# A nanobody against a Flavobacteriales orotate phosphoribosyltransferase

A phenylalanine on one of the target's helices marks this site, which also takes in nearby hydrophobic residues and polar loops. The target is an orotate phosphoribosyltransferase from a Flavobacteriales bacterium, possibly a single domain of it, and the binder is a 125-residue nanobody. Every structure and change in binding described here is computed rather than measured.

Target sequence: MAIFNSPHIKTRVSAKRFFEKYSNLNNLKEILPTQIVDYKSTEKTCSFKIESFTEIQLELNEAIPYKKISLISKDYDLNISLNCFIEEEEEGKAIVYLEIDADVNFFTKSIVEKPLKNLLKTLSQKIKELK

Starting nanobody: QVQLQESGGGLVQAGGSLRLSCAASGGDLNLNVMGWFRQAPGKEREFVAASIWSLGSTYYADSVRGRFTISRDNAKNTVYLEMNSLKPEDTAVYYCAADRSIRFYPERPSQYDFWGQGTQVTVSS

In silico complex, binder last:
């Protein structure tokens, strides 16, 4: 099991606005960094590739209003989750942080560590710039 | 359609060496992952080695580490497996496998789209 965390991100949008927008996976398209290709979605599912890696399919697992959005892999052979934690900081602003939990073998962990950390960095910058 | 053809198998005495080749032809030959599996009679197909082109990296099963070397010749679309210090336990049909994408579980045969027909390696005691 490997865990990758973003820094805490101070947003320019409230926890409510952030949650309501991005609990619909169609809206994630707006903040995708360039490492994500072939993005396809519904309100509750998505699929995409990260760089040269095989396609990942995720579904909305848990959405706790204004506090958490959690996606999990639809592929039972692959345990990956993407967790977004949201905290209200002050009026009209929030703190957001991201976590990727990946149950990958030793070989794959050594390969994905740098790409996943870079993905979290660029996604964090996209979130920070939201208005 | 991508096709993989192994060669170089044969009979060898324990302690000896063999070099296997796997040539890729047909289709789109943008094969980022190429590797080797083997299957002994009555056993499941098991991972031997893999080469990931975009990362310039190689991976080996523990049972062959230090004895086997995987390499690749891009001009020939060919991957090699140099097998040294062979043991009777290395007796198996050796299969070439490939994929265009990096797989999360490279030791699993189900993670590869393209397969060769196999070449027999027999190591006598």
């Amino acid at each position: 099991m490997a865990i990758f965390n973003s820094p805490h991100i101070k947003t320019r949008v409230s926890a409510k606005r952030f949650f309501e927008k991005y609990s619909n996976l169609n809206n994630l398209k707006e903040i995708l960094p360039t490492q994500i290709v072939d993005y396809k979605s519904t309100e509750k599912t998505c699929s995409f590739k990260i760089e040269s890696f095989t396609e990942i399919q995720l579904e909305l697992n848990e959405a706790i209003p204004y506090k958490k959005i959690s996606l999990i892999s639809k592929d039972y052979d692959l345990n990956i989750s993407l967790n977004c934690f949201i905290e209200e900081e002050e009026e009209g602003k929030a703190i957001v942080y991201l976590e990727i939990d990946a149950d990958v073998n030793f070989f794959t962990k050594s390969i994905v560590e740098k790409p996943l950390k870079n993905l979290l960095k660029t996604l964090s910058q996209k979130i920070k710039e939201l208005k | 359609q991508v096709q993989l053809q192994e060669s170089g198998g044969g009979l060898v005495q324990a302690g000896g060496s063999l070099r296997l080749s796997c040539a890729a032809s047909g289709g789109d030959l943008n094969l980022n992952v190429m590797g080797w599996f083997r299957q002994a009679p009555g056993k499941e197909r098991e991972f031997v080695a893999a080469s990931i082109w975009s990362l310039g990296s190689t991976y080996y099963a523990d049972s062959v580490r230090g004895r086997f070397t995987i390499s690749r010749d891009n001009a020939k679309n060919t991957v090699y497996l140099e097998m040294n210090s062979l043991k009777p336990e290395d007796t198996a049909v050796y299969y070439c496998a490939a994929d265009r994408s990096i797989r999360f579980y490279p030791e699993r045969p189900s993670q590869y789209d393209f397969w060769g027909q196999g070449t027999q390696v027999t190591v006598s005691s």

Numbering runs sequentially along each chain and follows no antibody scheme. At the start, binder F47, Y59 and P106 gather around that phenylalanine, target F107, while CDR3 runs alongside target S52, F53 and T54. Each variant mutates the incumbent, the best design so far, and is compared with it.

## Variant 1: Y59→V

Binder Y59, in CDR2, rests against target F107 and I111. With the incumbent as reference, predicted affinity following Y59→V increases, and the mutation is kept.

Valine holds only F107, but binder L55 now reaches target F53 and binder P106 reaches target I111. Binder S101 and F104 give up packing against target T54 and T108, respectively. A smaller side chain may let its neighbours settle closer to the hydrophobic surface.

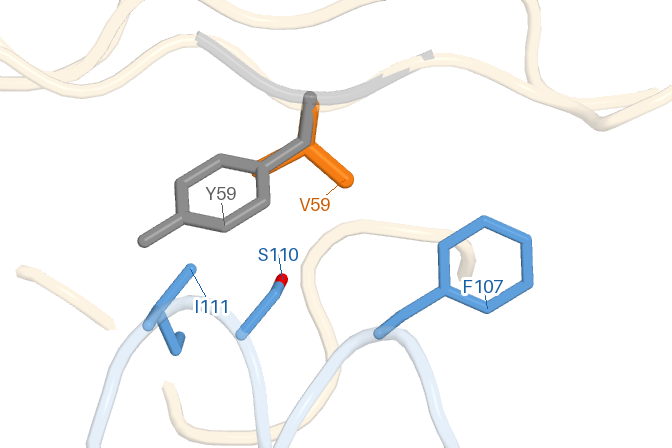
Y59→V near target F107, S110 and I111, with the old binder laid onto the new pose, the old side chain gray, the new one orange and target residues blue. The close-ups each come from a single predicted structure, whose polar contacts are dashed; some don't hold up in repeat predictions, and the text doesn't count them.

## Variant 2: I102→D and F104→W

In CDR3, binder I102 lies against target S52 and F53 and makes backbone-to-backbone hydrogen bonds with S52 and T54. Binder F104 nestles among target F53, L78 and V112, its backbone bonded to T108. Consider I102→D with F104→W, which is predicted to worsen binding greatly. The incumbent stays.

The variant cannot be placed reliably on the target. A charge beside an aromatic ring or an oversized indole could be responsible, and the two effects cannot be separated.

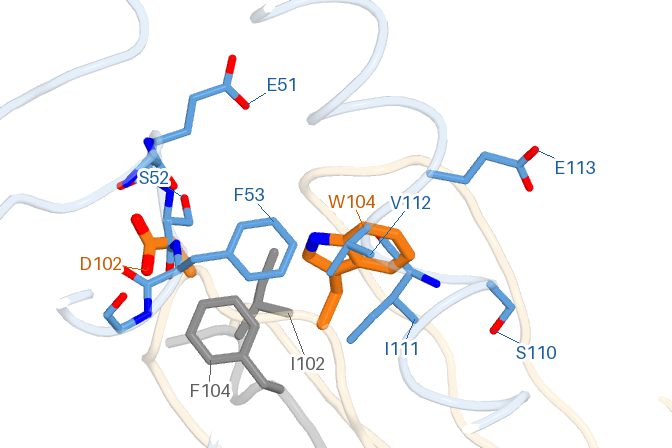
I102→D and F104→W laid onto the earlier design's pose, near target S52, F53, T54, I111 and V112.

## Variant 3: F104→N and E107→M

Binder F104 occupies its hydrophobic pocket, while binder E107 hydrogen-bonds to target N105 and touches target F107. If the binder undergoes F104→N and E107→M, the complex is expected to form far less readily. Both are dropped.

Again no dependable pose emerges. Asparagine brings a polar amide to a greasy pocket and methionine gives up a polar partner, so either could contribute.

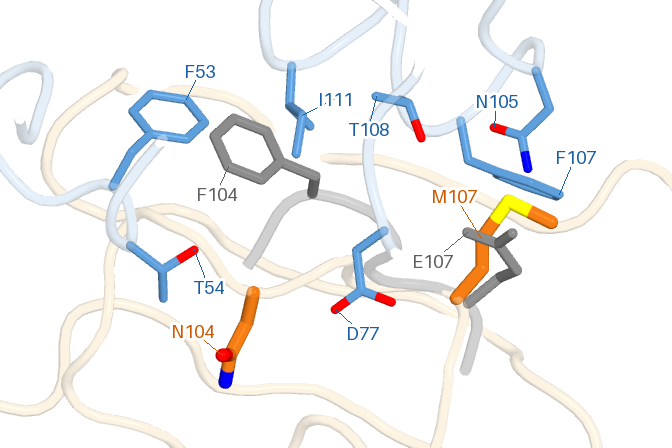
F104→N and E107→M laid onto the earlier design's pose, near target F53, T54, N105 and F107.

## Variant 4: S54→L

Binder S54, in CDR2, only grazes target S52. Predicted binding after S54→L: sharply reduced. Serine stays.

Leucine grazes the same residue, so the contacts do not explain the drop. A bulky hydrophobic group may be poorly accommodated at this polar edge.

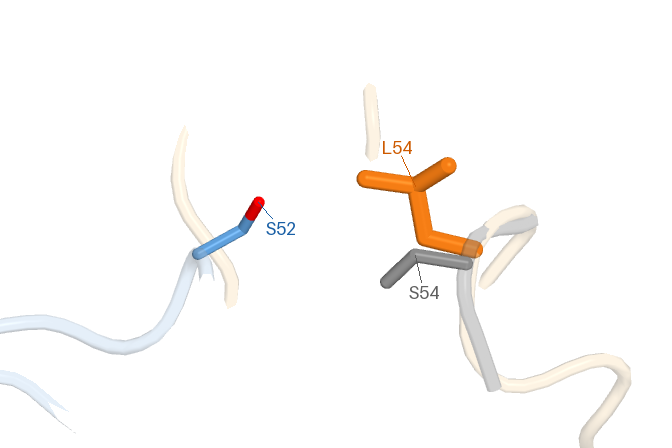
S54→L beside target S52.

## Variant 5: S54→I

The same serine, with its faint contact to target S52, now becomes isoleucine. In this binder, S54→I reduces modelled binding and is set aside.

Isoleucine also just skims S52, and binder N32 loses its hydrogen bond to that residue. As with leucine, the added bulk seems to buy no useful packing.

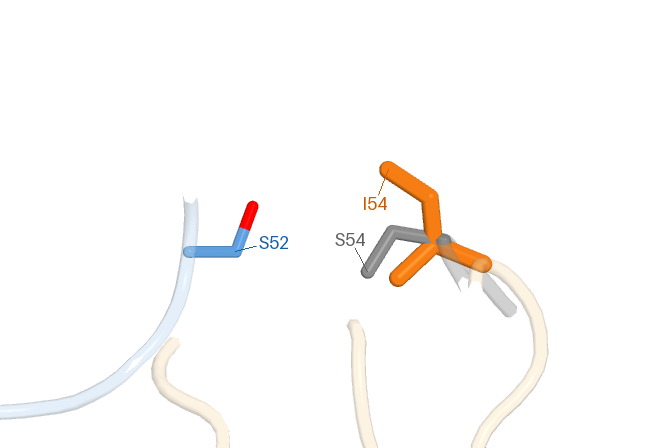
S54→I beside target S52.

## Variant 6: I102→L

Binder I102 pairs its backbone with target S52 and T54 and leans on S52 and F53. The binder is modified through I102→L, and its predicted affinity falls. Isoleucine remains.

Leucine keeps the backbone bonds and F53 but trades packing against S52 for target I111. Binder S54 gains a hydrogen bond to target S52, while binder L55 loses target F53. Isoleucine's β-branched shape probably suits this extended stretch better.

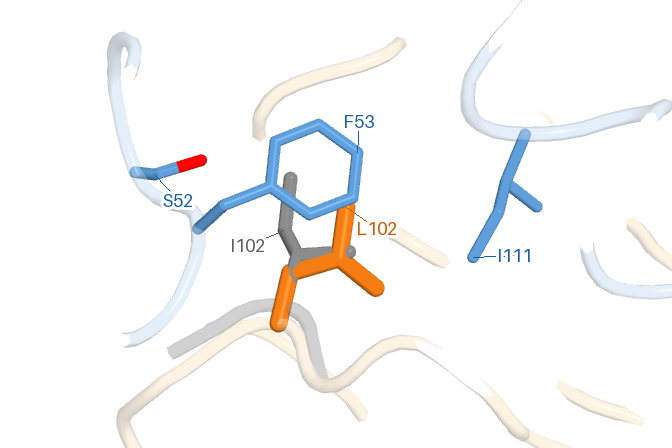
I102→L among target S52, F53 and I111.

## Variant 7: Y105→F

Binder Y105, in CDR3, hydrogen-bonds to the backbone of target D77 and touches D77, N105 and T108. Relative to the incumbent, computed affinity following Y105→F increases, and this variant takes over.

The ring now sits against target D77 and L78. Binder R108 also meets D77, though binder N32 loses its bond to target S52. Without the hydroxyl, the ring may be free to favor the leucine, apparently a better arrangement than the hydrogen bond allowed.

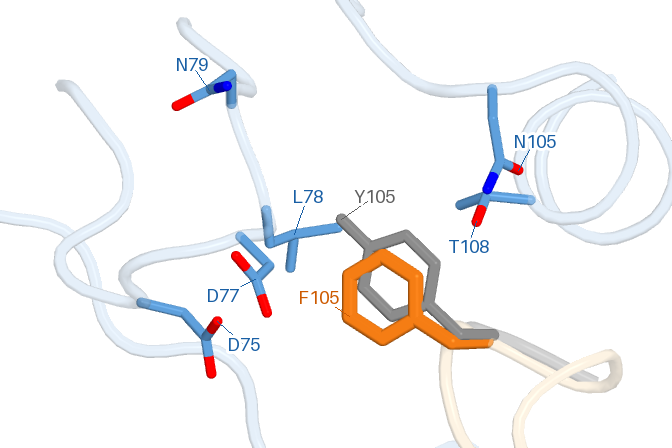
Y105→F among target D77, L78, N105 and T108.

## Variant 8: S54→G

Binder S54 still only brushes target S52. Consider S54→G, which is predicted to leave binding about the same. The incumbent is retained.

Glycine makes no lasting contact, while binder L55 picks up target P115 and binder F104 picks up target T54. The serine side chain appears to contribute little.

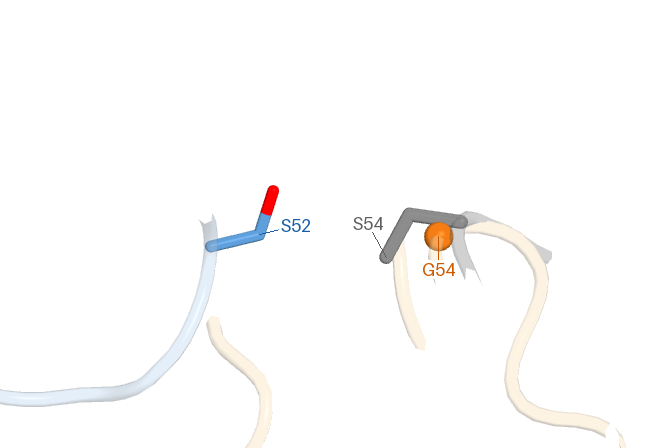
S54→G beside target S52.

## Variant 9: R103→K

Binder R103, in CDR3, lies against target T54. If the binder undergoes R103→K, the complex is expected to form about as readily. Arginine stays.

Lysine makes only glancing contact with target T54 and I111, and binder F104 gains T54. Either long, positive side chain seems adequate here.

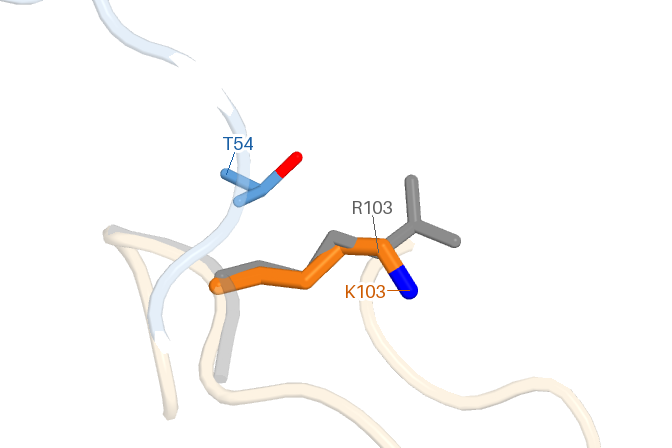
R103→K beside target T54.

## Variant 10: S54→D

Aspartate replaces binder S54 at its marginal contact with target S52. Predicted binding after S54→D: essentially unchanged. The mutation is not adopted.

Aspartate both touches S52 and hydrogen-bonds to it. The cost of stripping water from a carboxylate may cancel the benefit of that bond.

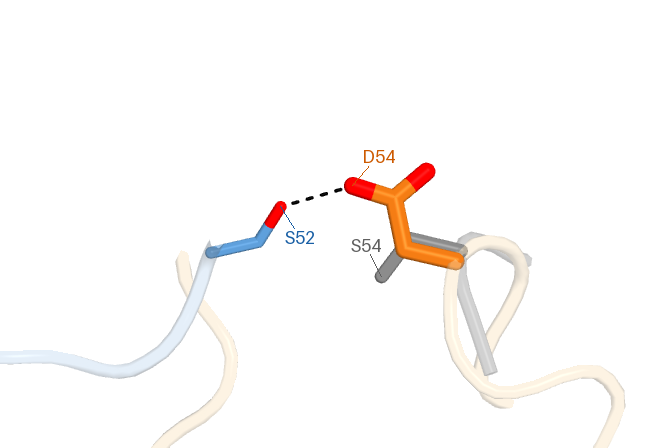
S54→D beside target S52.

## Variant 11: S101→E

Binder S101, in CDR3, scarcely reaches target S52 and T54. In this binder, S101→E boosts predicted binding, giving a new incumbent.

Glutamate forms a salt bridge with target K49 and lies along T54, hydrogen-bonding to it. Binder N32 regains its bond to target S52 and binder F104 gains T54, while binder R108 leaves target D77. The likely benefit is a side chain long enough to reach a complementary charge.

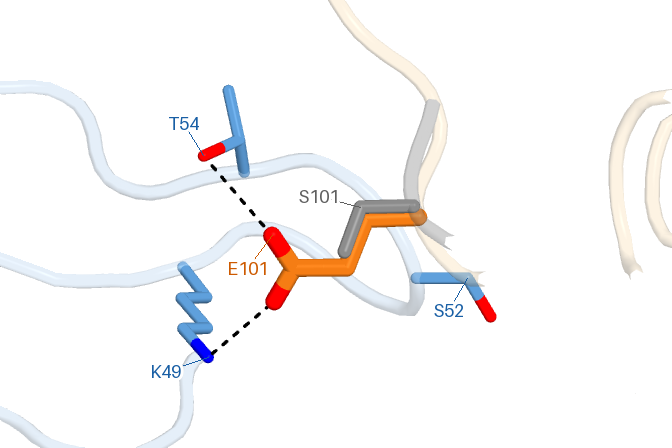
S101→E with target K49, S52 and T54.

## Variant 12: I102→L

Now next to E101, binder I102 retains its backbone bonds to target S52 and T54 and its packing against S52 and F53. I102→L is applied on this background, and modelled affinity falls. The incumbent holds.

Leucine again shifts toward target I111, this time losing the backbone bond to S52 too. Binder S54 bonds to S52 instead, apparently without compensating. The repeat suggests that shape matters as well as hydrophobicity.

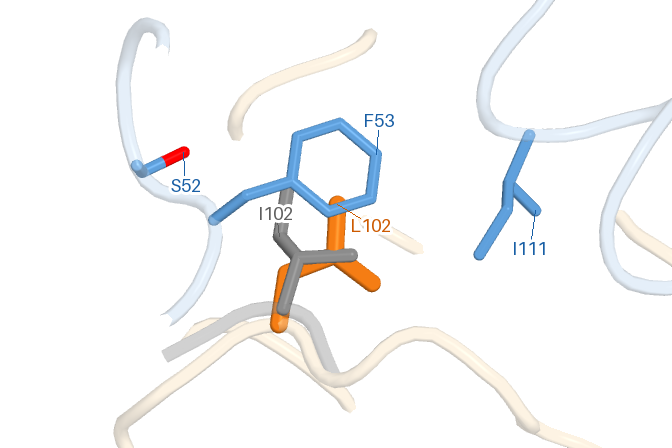
I102→L on the E101 background, among target S52, F53 and I111.

## Variant 13: I102→P

Binder I102 engages the target's S52–T54 segment through both backbone and side chain. Against the incumbent, predicted affinity following I102→P decreases steeply, and proline is discarded.

Packing against target S52 and F53 survives, but the backbone bonds vanish, as does the hydrogen bond from binder E101 to target T54. Binder L55 and R108 pick up target P115 and D77, respectively. Proline has no amide hydrogen and restricts the chain, which probably breaks the pairing.

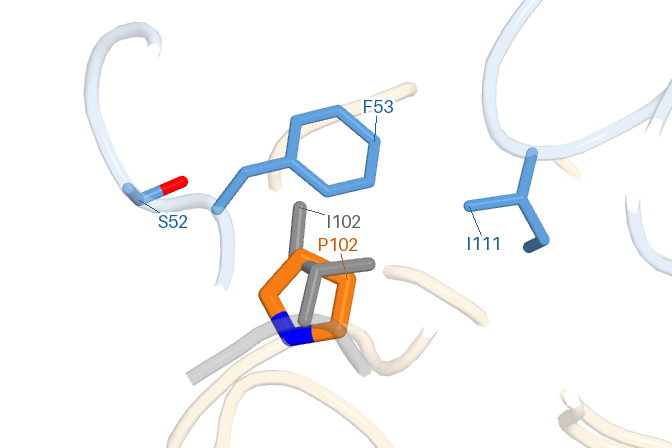
I102→P among target S52, F53 and I111.

## Variant 14: S54→L

With F105 and E101 in place, binder S54 remains at the fringe of target S52. Consider S54→L here, which is computed to worsen binding. It is not carried forward.

Leucine still hardly meets S52, and binder R108 gains target D77, so the contacts offer no explanation. The loss is less severe than before, but fits a position that disfavors hydrophobic bulk.

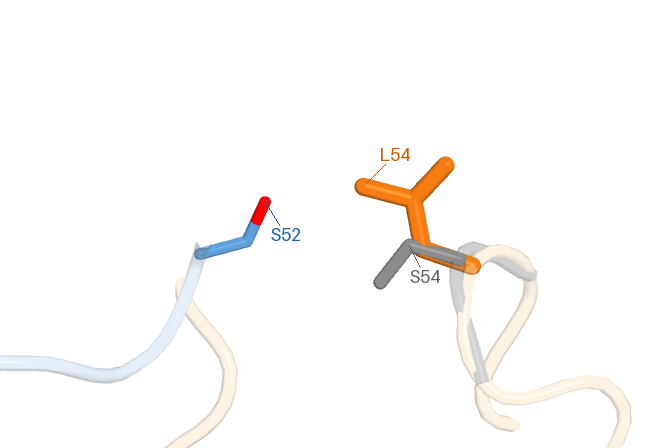
S54→L on the F105 and E101 background, beside target S52.

## Variant 15: W53→K and V59→L

In CDR2, binder W53 has no consistent target contact, and binder V59 touches target F107. If the binder undergoes W53→K and V59→L, the complex is expected to form more readily. Both mutations enter the incumbent.

K53 likewise stays clear of the target, while L59 contacts target I111 in place of F107. Leucine may fit the helix better, or replacing the tryptophan may help indirectly. Neither mutation is tested alone.

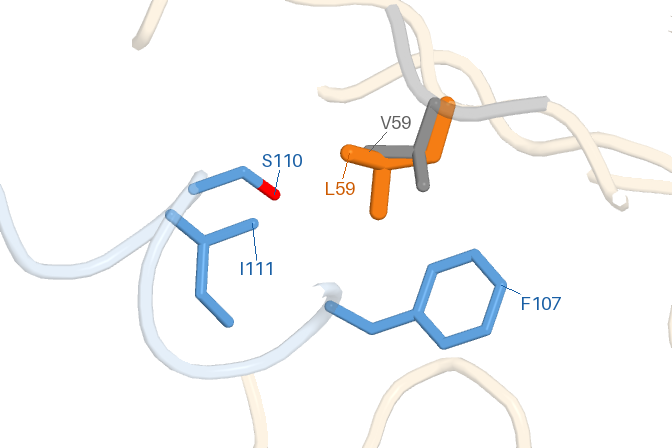
V59→L near target F107, S110 and I111.

## Variant 16: F104→L

Binder F104 touches target F53, T54, I56, L78 and V112, with a backbone bond to T108. Predicted binding after F104→L: greatly reduced. Phenylalanine stays.

Leucine preserves F53, L78 and the backbone bond but loses T54, I56 and V112. It probably underfills the pocket. The earlier tryptophan and asparagine variants are consistent with a need for a close hydrophobic fit, though each carries another mutation.

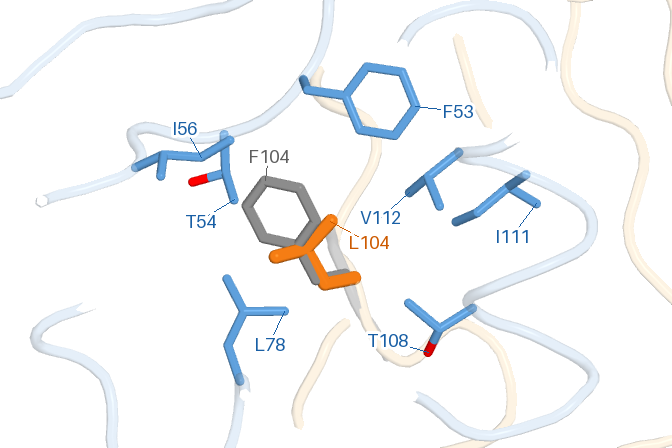
F104→L among target F53, T54, I56, L78 and V112.

## The final design

The best design overall is variant 15, carrying W53→K, Y59→L, S101→E and Y105→F. It is predicted to bind far better than the starting nanobody, with a confidently modelled interface in which binder R108 also forms a salt bridge with target D77.

Final nanobody: QVQLQESGGGLVQAGGSLRLSCAASGGDLNLNVMGWFRQAPGKEREFVAASIKSLGSTLYADSVRGRFTISRDNAKNTVYLEMNSLKPEDTAVYYCAADREIRFFPERPSQYDFWGQGTQVTVSS

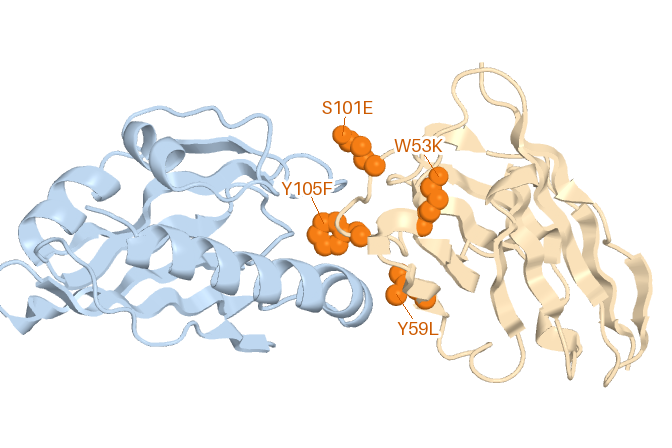
The whole final complex, with the target pale blue, the binder pale orange and side chains that differ from the start as orange spheres.

## What this target wants

The predictions favor a CDR3 anchored by phenylalanine at binder position 104, filling the pocket of target F53, I56, L78 and V112, and isoleucine at 102, its backbone paired with target S52 and T54. Beside these, they favor glutamate at 101 to reach target K49 and phenylalanine over tyrosine at 105, against target L78.

Target F107 and I111 are covered by the mostly hydrophobic binder residues F47, I52, L55, L59 and P106, with an aliphatic side chain preferred to tyrosine at 59. Binder E107 bonds to target N105, though its contribution is never isolated. Position 103 accepts arginine or lysine, and 54 accepts serine, glycine or aspartate.

The predictions argue against shrinking binder F104, placing leucine or especially proline at 102, and adding hydrophobic bulk at 54. An extra hydrogen bond alone does not ensure better predicted binding.